Target, a bacterial HEPN domain-containing protein: MLRSGAGLPADTVCFHAQQCVEKYLKALLALRGIAFPKTHNLRALMGLVPRNDQPQFSEDEQDVLTDYATGARYPGWGDVPPREAREAVKLARRIRREIRRLFPKEALPRRKR

Starting binder, a nanobody (VHH): QVQLQESGGGLVQAGGSLRLSCAASGRTSSIFATGWFRQAPGKEREFVATIKRVFGTTYYTDSVKGRFTISRDNAKNTVYLQMNSLKPDDTAVYYCAAIVDKFRPRDQVGGYDYWGQGTQVTVSS

Backbone model:
Amino acid sequence: MLRSGAGLPADTVCFHAQQCVEKYLKALLALRGIAFPKTHNLRALMGLVPRNDQPQFSEDEQDVLTDYATGARYPGWGDVPPREAREAVKLARRIRREIRRLFPKEALPRRKR
Amino acid sequence: QVQLQESGGGLVQAGGSLRLSCAASGRTSSIFATGWFRQAPGKEREFVATIKRVFGTTYYTDSVKGRFTISRDNAKNTVYLQMNSLKPDDTAVYYCAAIVDKFRPRDQVGGYDYWGQGTQVTVSS
């Protein structure tokens, strides 16, 4: 998903970055036996993650990524520029990497097959 | 509540460089973007550049592209405007401004919630 960002509109790439982080936060909560709501709100999900398990993910970054999934539009700002999309992907990849380190090998989310 | 303080203005020869600083204090985590406007004598205040707090996305008015660079140091809550290849037409009072309401436009005076006092930039021939 994150690798397929080439050639896609930047706002679609940003949406995938948010979805990636949401998926891994929910997987971590499931691994810890913690119930979570159906939500795109990354701040809400992060609030449920035990402190020692939390990736480096500031509240500001949580809010910005969340906005990509909610379809928020900001008049006068235009479309998301490609550079912002690349930063969002970098962030999502780092968070994915940090969360994956917390899983035993058997529990890792599958990326192929 | 956000307070903005500009610094770095002054007199510079055409072709020269100057760096403006805008230090933010108060509820700085509420800032969505920080930018610069300028007002030349006899003219309306006009947009120069702005930078989003997260990811550092930048926007510039056409007349400064390639010459001015806006940047942010989040640890210091400070935004900089590096002005290179200065022209006499760049002479103005430069104002730092911040948006907290992300639904406001980036390039309109009315979109900005907080303002500094301004710093004079004078570019001589």

Residues are numbered sequentially along each chain, not by an antibody scheme. The site has a helical part, where target Val64, Tyr68, Ala88 and Leu91 lie among the acidic Asp60, Glu61, Asp67, Glu84 and Glu87, and a loop carrying Tyr74, Gly76, Trp77 and Pro81. The binder's CDR2 meets the helices, and all three CDRs reach the loop. Every structure and every change in binding described here is computed, not measured. Each variant is built on and compared with the reference, the best design up to that point.

## Variant 1: Phe55 and Tyr59

Two CDR2 swaps come together: Phe55 to Asn and Tyr59 to Met. Phe55 lies against target Val64, Tyr68, Glu84, Glu87, Ala88 and Leu91, and Tyr59 against target Trp77. The variant is a far poorer predicted binder. It docks differently, and neither new residue holds a lasting contact. Losing aromatic surface at both parts of the site is the likely cause, though the two effects cannot be separated.

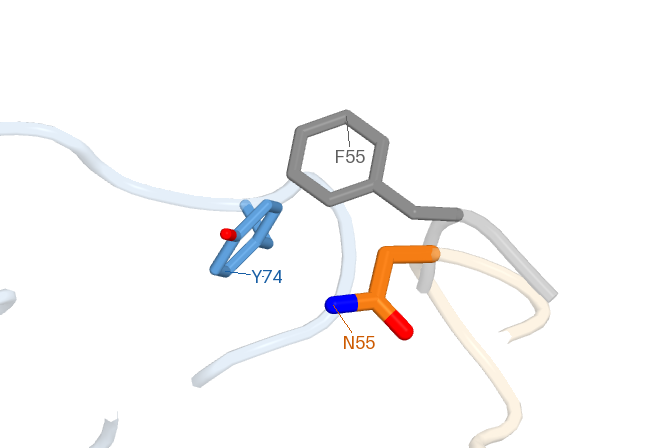
Phe55 to Asn near target Tyr74, with the old binder laid onto the new pose, the old side chain gray, the new one orange and target residues blue. Throughout, dashed lines are the polar contacts of just the one model drawn; the text counts only contacts that most of the models share.

## Variant 2: Ile99

Ile99 to Leu changes a CDR3 residue that rests against target Trp77. The modelled interface improves, and this becomes the reference. Leucine keeps the contact, and binder Lys102 gains a backbone hydrogen bond to Trp77. Moving the side chain's branch outward may let CDR3 settle more closely around the indole ring.

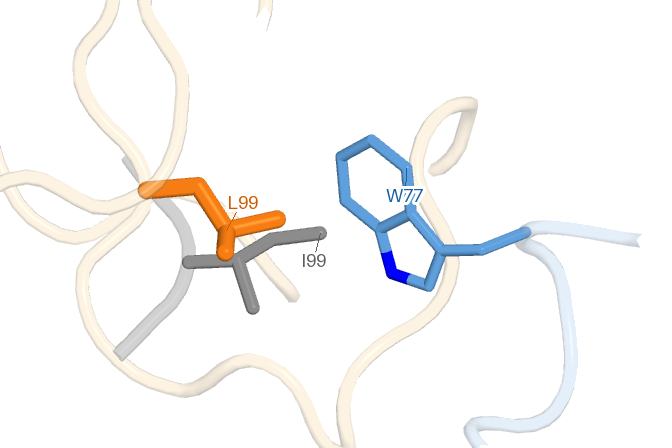
Ile99 to Leu beside target Trp77.

## Variant 3: Arg106

Arg106 in CDR3 hydrogen-bonds to the backbone of target Gly76 and leans on Trp77. Swapping Arg106 to Tyr is predicted to be tolerated, with no clear gain, so the reference stays. Tyrosine covers both target residues without the hydrogen bond, suggesting that ring packing can compensate for it.

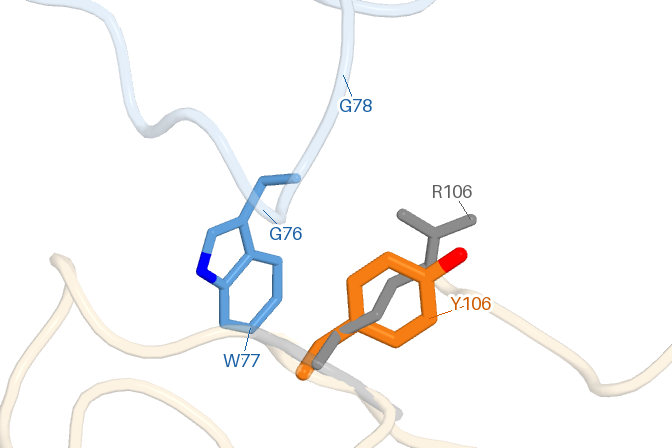
Arg106 to Tyr with target Gly76, Trp77 and Gly78.

## Variant 4: Phe32

Phe32 to Tyr adds a hydroxyl to a CDR1 ring that touches target Trp77. Predicted binding is essentially unchanged, and Phe32 stays. Tyrosine still meets Trp77, although binder Phe55 loses target Tyr68. Keeping the ring probably preserves what this position contributes.

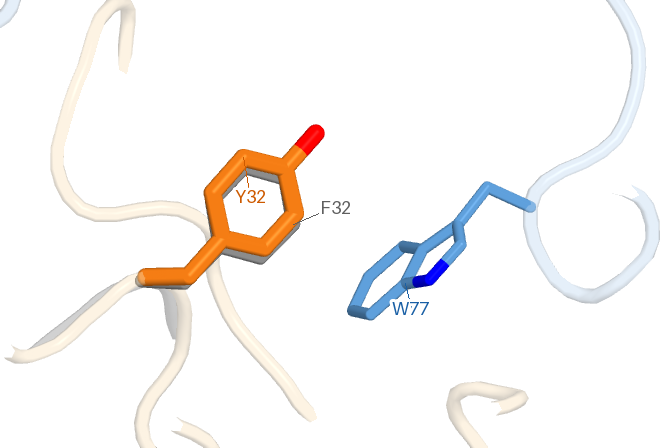
Phe32 to Tyr beside target Trp77.

## Variant 5: Val54

Val54 to Trp enlarges a CDR2 residue seated against target Asp60, Glu61 and Val64. The modelled interface deteriorates sharply. Tryptophan keeps Glu61 and Val64 but not Asp60. Binder Phe55 gains a backbone hydrogen bond to target Arg83 while losing Leu91, and binder Lys102 loses a hydrogen bond to target Tyr74. The indole seems too bulky to fit without disturbing its neighbors.

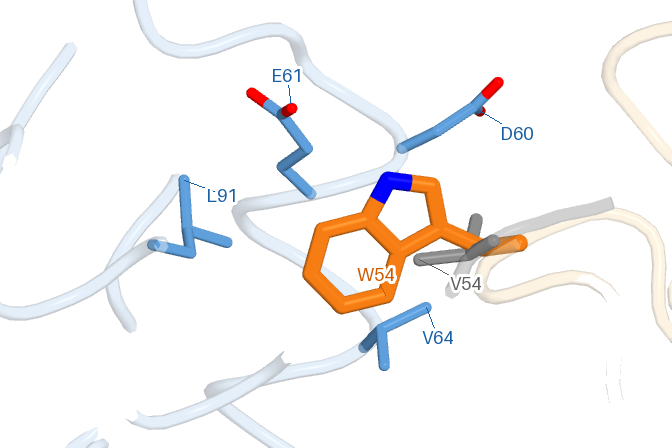
Val54 to Trp with target Asp60, Glu61, Val64 and Leu91.

## Variant 6: Phe103

Phe103 in CDR3 lies against target Tyr74. With Phe103 to Tyr, the variant is about an equal predicted binder and is not kept. The Tyr74 contact persists, and binder Gly56 gains a backbone hydrogen bond to target Arg83. The added hydroxyl apparently offers little.

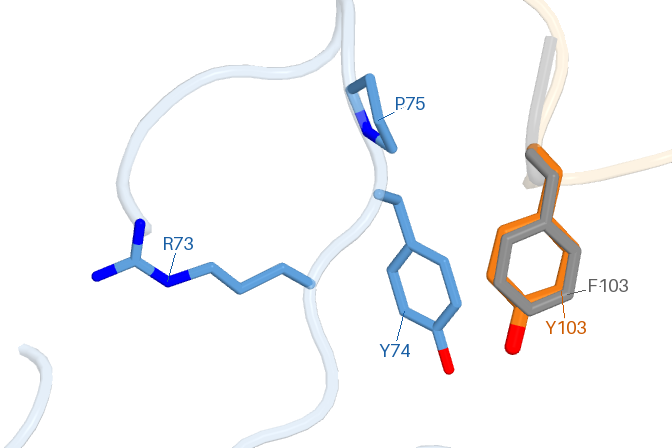
Phe103 to Tyr with target Arg73, Tyr74 and Pro75.

## Variant 7: Pro105

Pro105 to Thr replaces a CDR3 residue that only grazes target Pro75, Gly76 and Trp77. The modelled interface holds level, leaving the reference as it is. Threonine sits against Gly76 to no evident benefit, and the loop does not appear to need proline's rigidity.

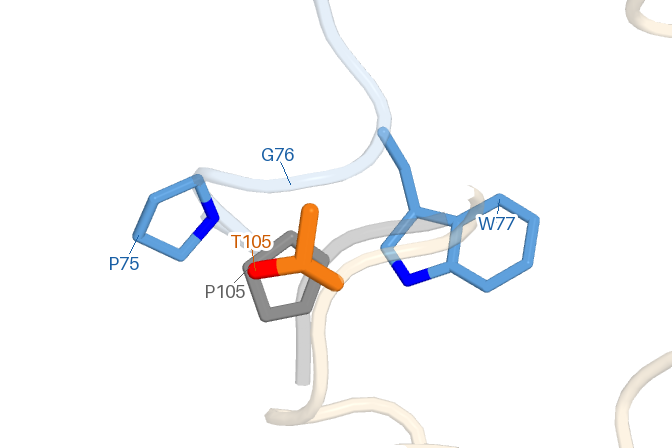
Pro105 to Thr with target Pro75, Gly76 and Trp77.

## Variant 8: Phe103

Phe103 to Lys exchanges the ring beside target Tyr74 for a flexible, charged chain. The swap is predicted to be advantageous and joins Leu99 in the reference. Lysine still lies along Tyr74, while binder Lys102 loses its hydrogen bond to that residue. These contacts do not explain the gain, though a positive charge may suit this acidic site.

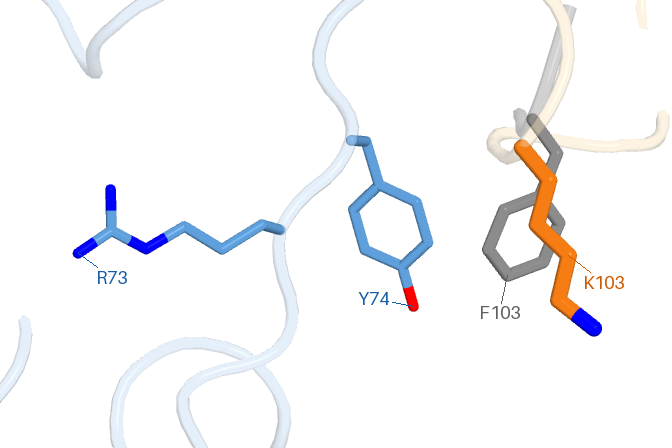
Phe103 to Lys with target Arg73 and Tyr74.

## Variant 9: Ala33

Ala33 in CDR1 touches target Trp77 with its methyl group. Ala33 to Lys is predicted to be severely damaging. Lysine hydrogen-bonds to the backbone of target Gly76, but the binder shifts: its Phe32, Thr50 and Lys52 all leave Trp77, and Phe32 moves to target Val64. The long side chain probably takes space that the indole needs.

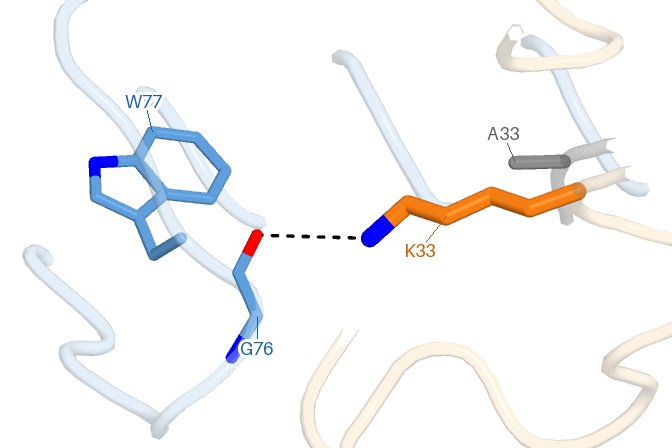
Ala33 to Lys with target Gly76 and Trp77.

## Variant 10: Thr57

Thr57 to Phe alters a CDR2 residue that touches target Pro81 and hydrogen-bonds to Glu84. The result is a much poorer predicted binder. The ring keeps Pro81 but cannot make the hydrogen bond, and binder Phe55 loses target Tyr68. Replacing a carboxylate's polar partner with nonpolar bulk is the likely cost.

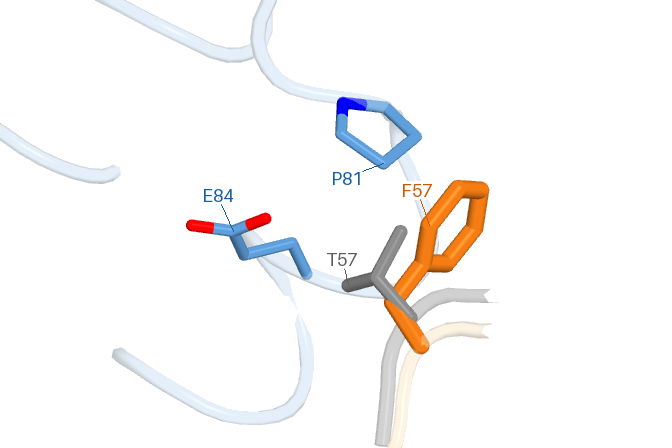
Thr57 to Phe with target Pro81 and Glu84.

## Variant 11: Phe32

Phe32 to Leu puts an aliphatic chain in place of the CDR1 ring on target Trp77. The modelled interface deteriorates greatly. Leucine only brushes target Asp60, binder Ala33 and Thr50 also lose Trp77, and binder Phe55 loses target Val64. Since tyrosine is tolerated, the position seems to need a flat ring, with hydrophobicity alone insufficient.

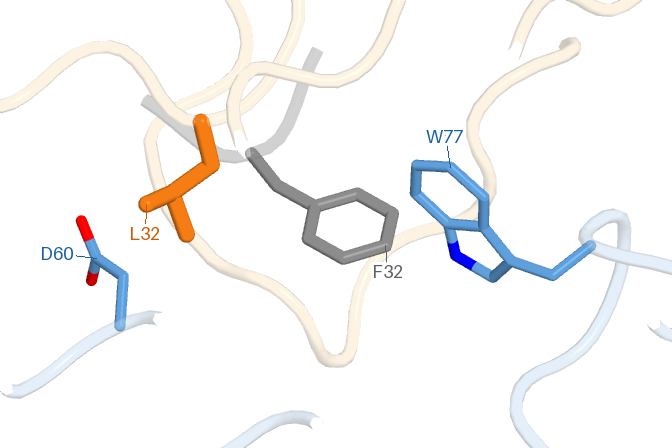
Phe32 to Leu with target Asp60 and Trp77.

## Variant 12: Ser29

Ser29 in CDR1 makes only glancing contact with target Asp60. Ser29 to Asn is predicted to be neutral and is not carried forward. Asparagine stays just as marginal, probably too far out to form a useful hydrogen bond.

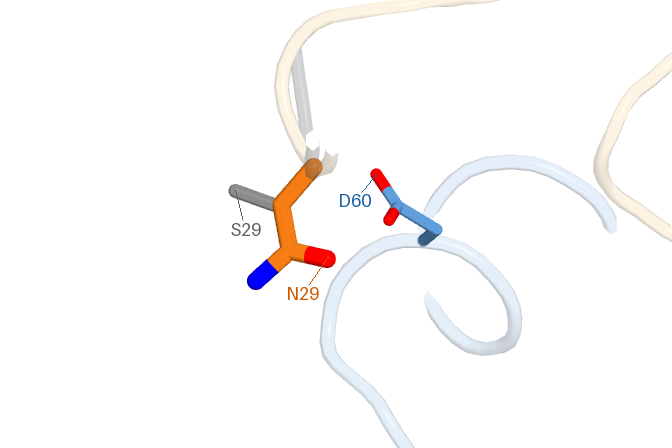
Ser29 to Asn near target Asp60.

## Variant 13: Ser29

Ser29 to His brings a ring to the same fringe position near target Asp60. Predicted binding hardly moves, and serine stays. Histidine also just skims Asp60, suggesting that this position contributes little with any of these polar side chains.

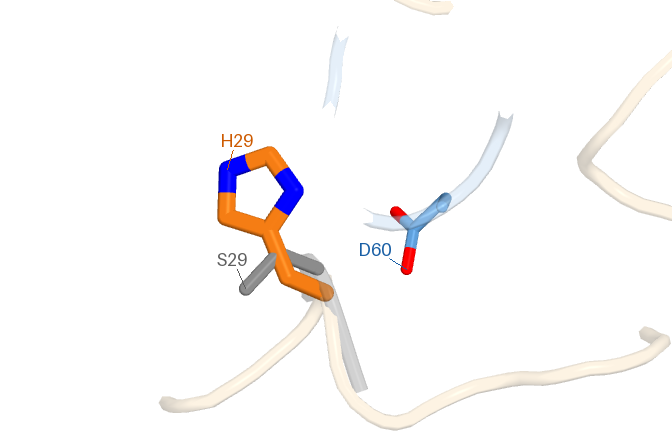
Ser29 to His near target Asp60.

## Variant 14: Tyr59 and Lys102

Tyr59 to Met in CDR2 is paired with Lys102 to Phe in CDR3. In the reference, both residues hydrogen-bond with target Trp77. Tyr59 also lies against it, while Lys102 touches target Tyr74 and forms a salt bridge with Asp67. The pair is predicted to be highly damaging. No reliable binding arrangement emerges, so the new contacts are unknown. Losing the hydroxyl, the charge or both could be responsible.

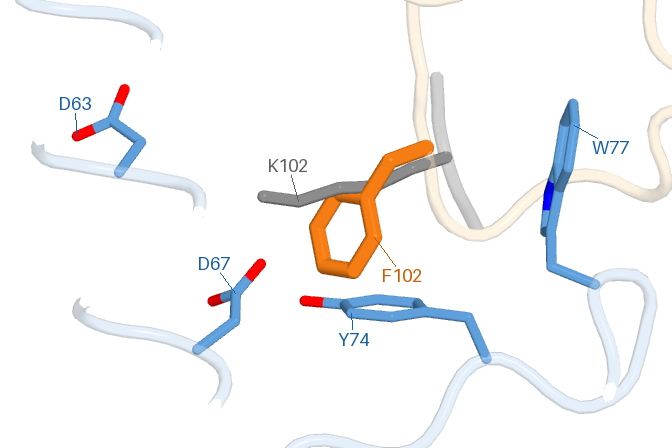
Lys102 to Phe, with the variant laid onto the earlier design's pose, near target Asp63, Asp67, Tyr74 and Trp77.

## Variant 15: Phe55

Phe55 to Lys places a charge where the ring spans the target helices, from Val64 and Tyr68 across to Leu91. This variant is a far poorer predicted binder. Lysine retains only target Val64 and Glu84. Binder Lys52 loses its salt bridge to Glu84, and binder Arg53 and Val54 lose packing against target Asp60 and Glu61, respectively. Despite the surrounding acids, this patch appears to want a nonpolar side chain.

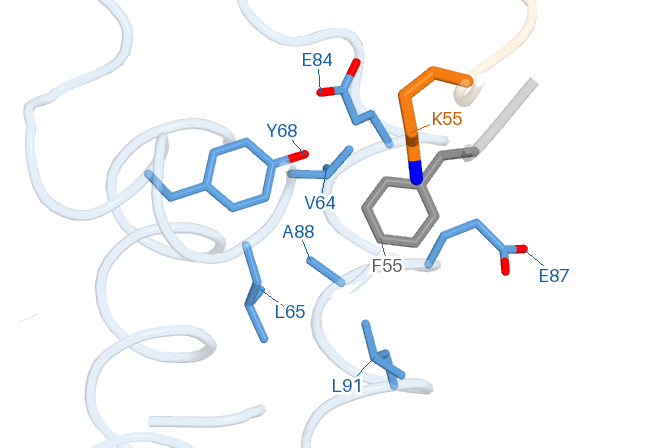
Phe55 to Lys with target Val64, Tyr68, Glu84, Glu87, Ala88 and Leu91.

## Variant 16: Phe55 and Lys103

Phe55 to Ile changes the ring on the target helices, and Lys103 to Trp changes the chain along target Tyr74. Together they are predicted to be tolerated, without displacing the reference. Isoleucine covers less, meeting target Val64, Glu84 and Glu87, while tryptophan reaches Tyr74 and Pro75. Elsewhere, gains include hydrogen bonds to target Arg83 and Tyr74, and losses include binder Tyr59's bond to target Trp77. A smaller hydrophobic residue may suffice at 55, or one swap may offset the other.

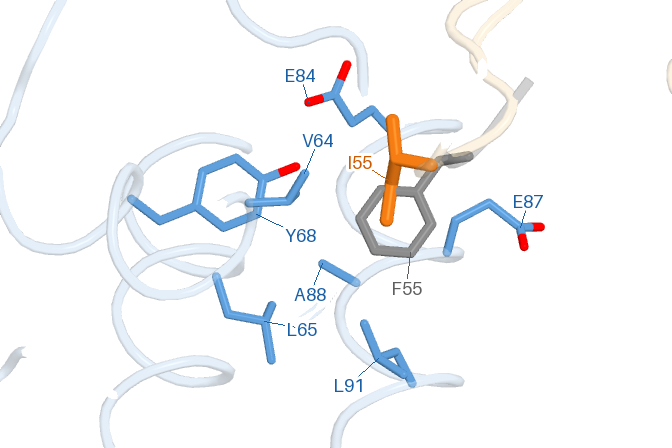
Phe55 to Ile with target Val64, Tyr68, Glu84, Glu87, Ala88 and Leu91.

## Variant 17: Arg53 and Tyr59

Arg53 to Ser and Tyr59 to Met both fall in CDR2. Arg53 forms a salt bridge with target Asp60, and Tyr59 lies against target Trp77 and hydrogen-bonds to its backbone. The modelled interface deteriorates badly. Serine finds no stable partner, methionine only grazes target Gly76, and binder Ala33, Thr50 and Leu99 lose Trp77. Every variant with Met59 fares much worse, which casts suspicion on it, but it never appears alone.

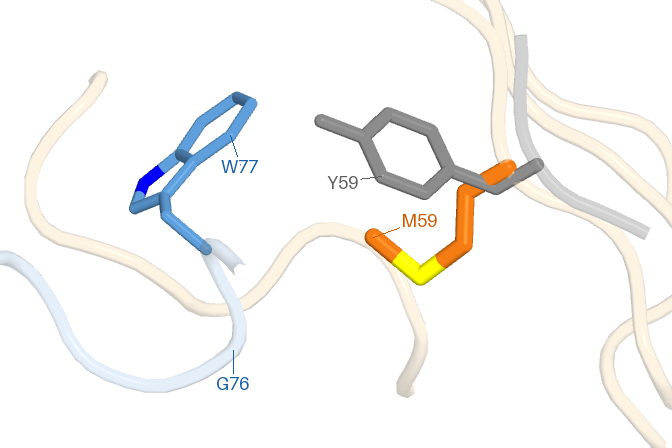
Tyr59 to Met with target Gly76 and Trp77.

## Variant 18: Thr58 and Asp107

Thr58 to Glu in CDR2 accompanies Asp107 to Trp in CDR3. Neither old residue holds a consistent contact with the target. The variant is a better predicted binder, and both swaps enter the reference. Glu58 remains unengaged, while Trp107 lies against target Gly76. A flat ring over glycine's exposed backbone is a plausible source of the gain, but neither swap is tested separately.

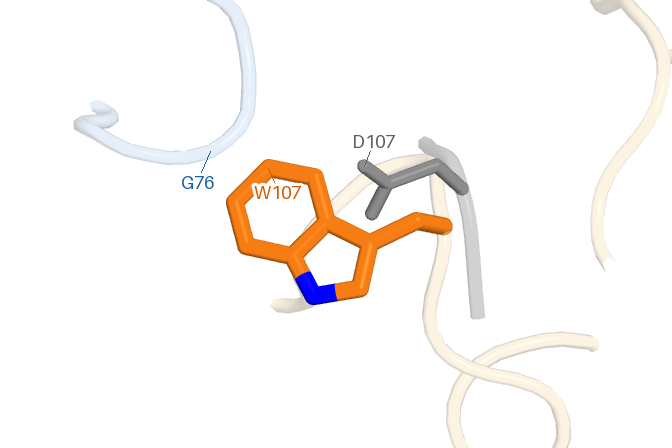
Asp107 to Trp beside target Gly76.

## Variant 19: Phe32 and Arg104

Phe32 to Thr in CDR1 comes with Arg104 to Gly in CDR3. Phe32 touches target Trp77, and Arg104 makes a backbone hydrogen bond to it. The combination is predicted to be very damaging. Threonine merely brushes target Asp60, and glycine keeps no contact. The binder shifts, its Tyr59 reaching target Pro81 and Glu84, its Ala33 leaving Trp77, and its Phe55 leaving Val64 and Tyr68. Losing the ring at 32 may be enough, as with leucine, though glycine could also loosen CDR3.

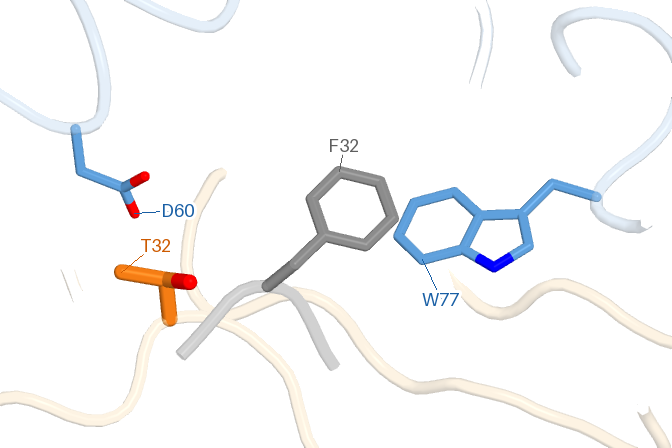
Phe32 to Thr with target Asp60 and Trp77.

## The resulting design

The best design is variant 18, carrying Thr58 to Glu, Ile99 to Leu, Phe103 to Lys and Asp107 to Trp. It is a far better predicted binder than the starting nanobody, and its interface is modelled with confidence.

Final binder: QVQLQESGGGLVQAGGSLRLSCAASGRTSSIFATGWFRQAPGKEREFVATIKRVFGTEYYTDSVKGRFTISRDNAKNTVYLQMNSLKPDDTAVYYCAALVDKKRPRWQVGGYDYWGQGTQVTVSS

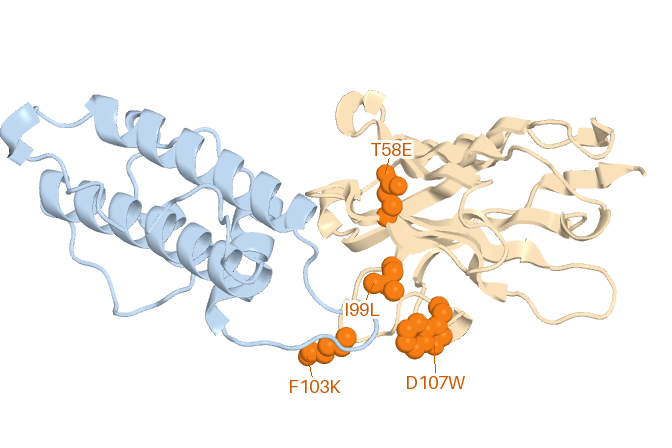
The final complex, with the target pale blue, the binder pale orange and side chains that differ from the start shown as orange spheres.

## What the predictions favor

The predictions favor a binder that closely surrounds target Trp77. That means an aromatic ring at binder position 32, a small residue at 33 and leucine over isoleucine at 99, supported by Thr50, Lys52, Tyr59 and hydrogen bonds from CDR3. On the helices, they favor a compact residue at 54, a hydrophobic one at 55, with phenylalanine covering the most, and a small hydrogen-bond donor at 57 for target Glu84.

The final design also keeps salt bridges from binder Lys52, Arg53 and Lys102 to target Glu84, Asp60 and Asp67, respectively, though none of these residues is swapped on its own. Along the target loop, lysine is preferred to phenylalanine at binder position 103, and Trp107 is favored together with Glu58. Binder positions 29, 105 and 106 accept the swaps tried.

The changes predicted to do harm are added bulk at 33, 54 or 57, lysine at 55, loss of the ring at 32, and the combinations that replace Tyr59 with methionine.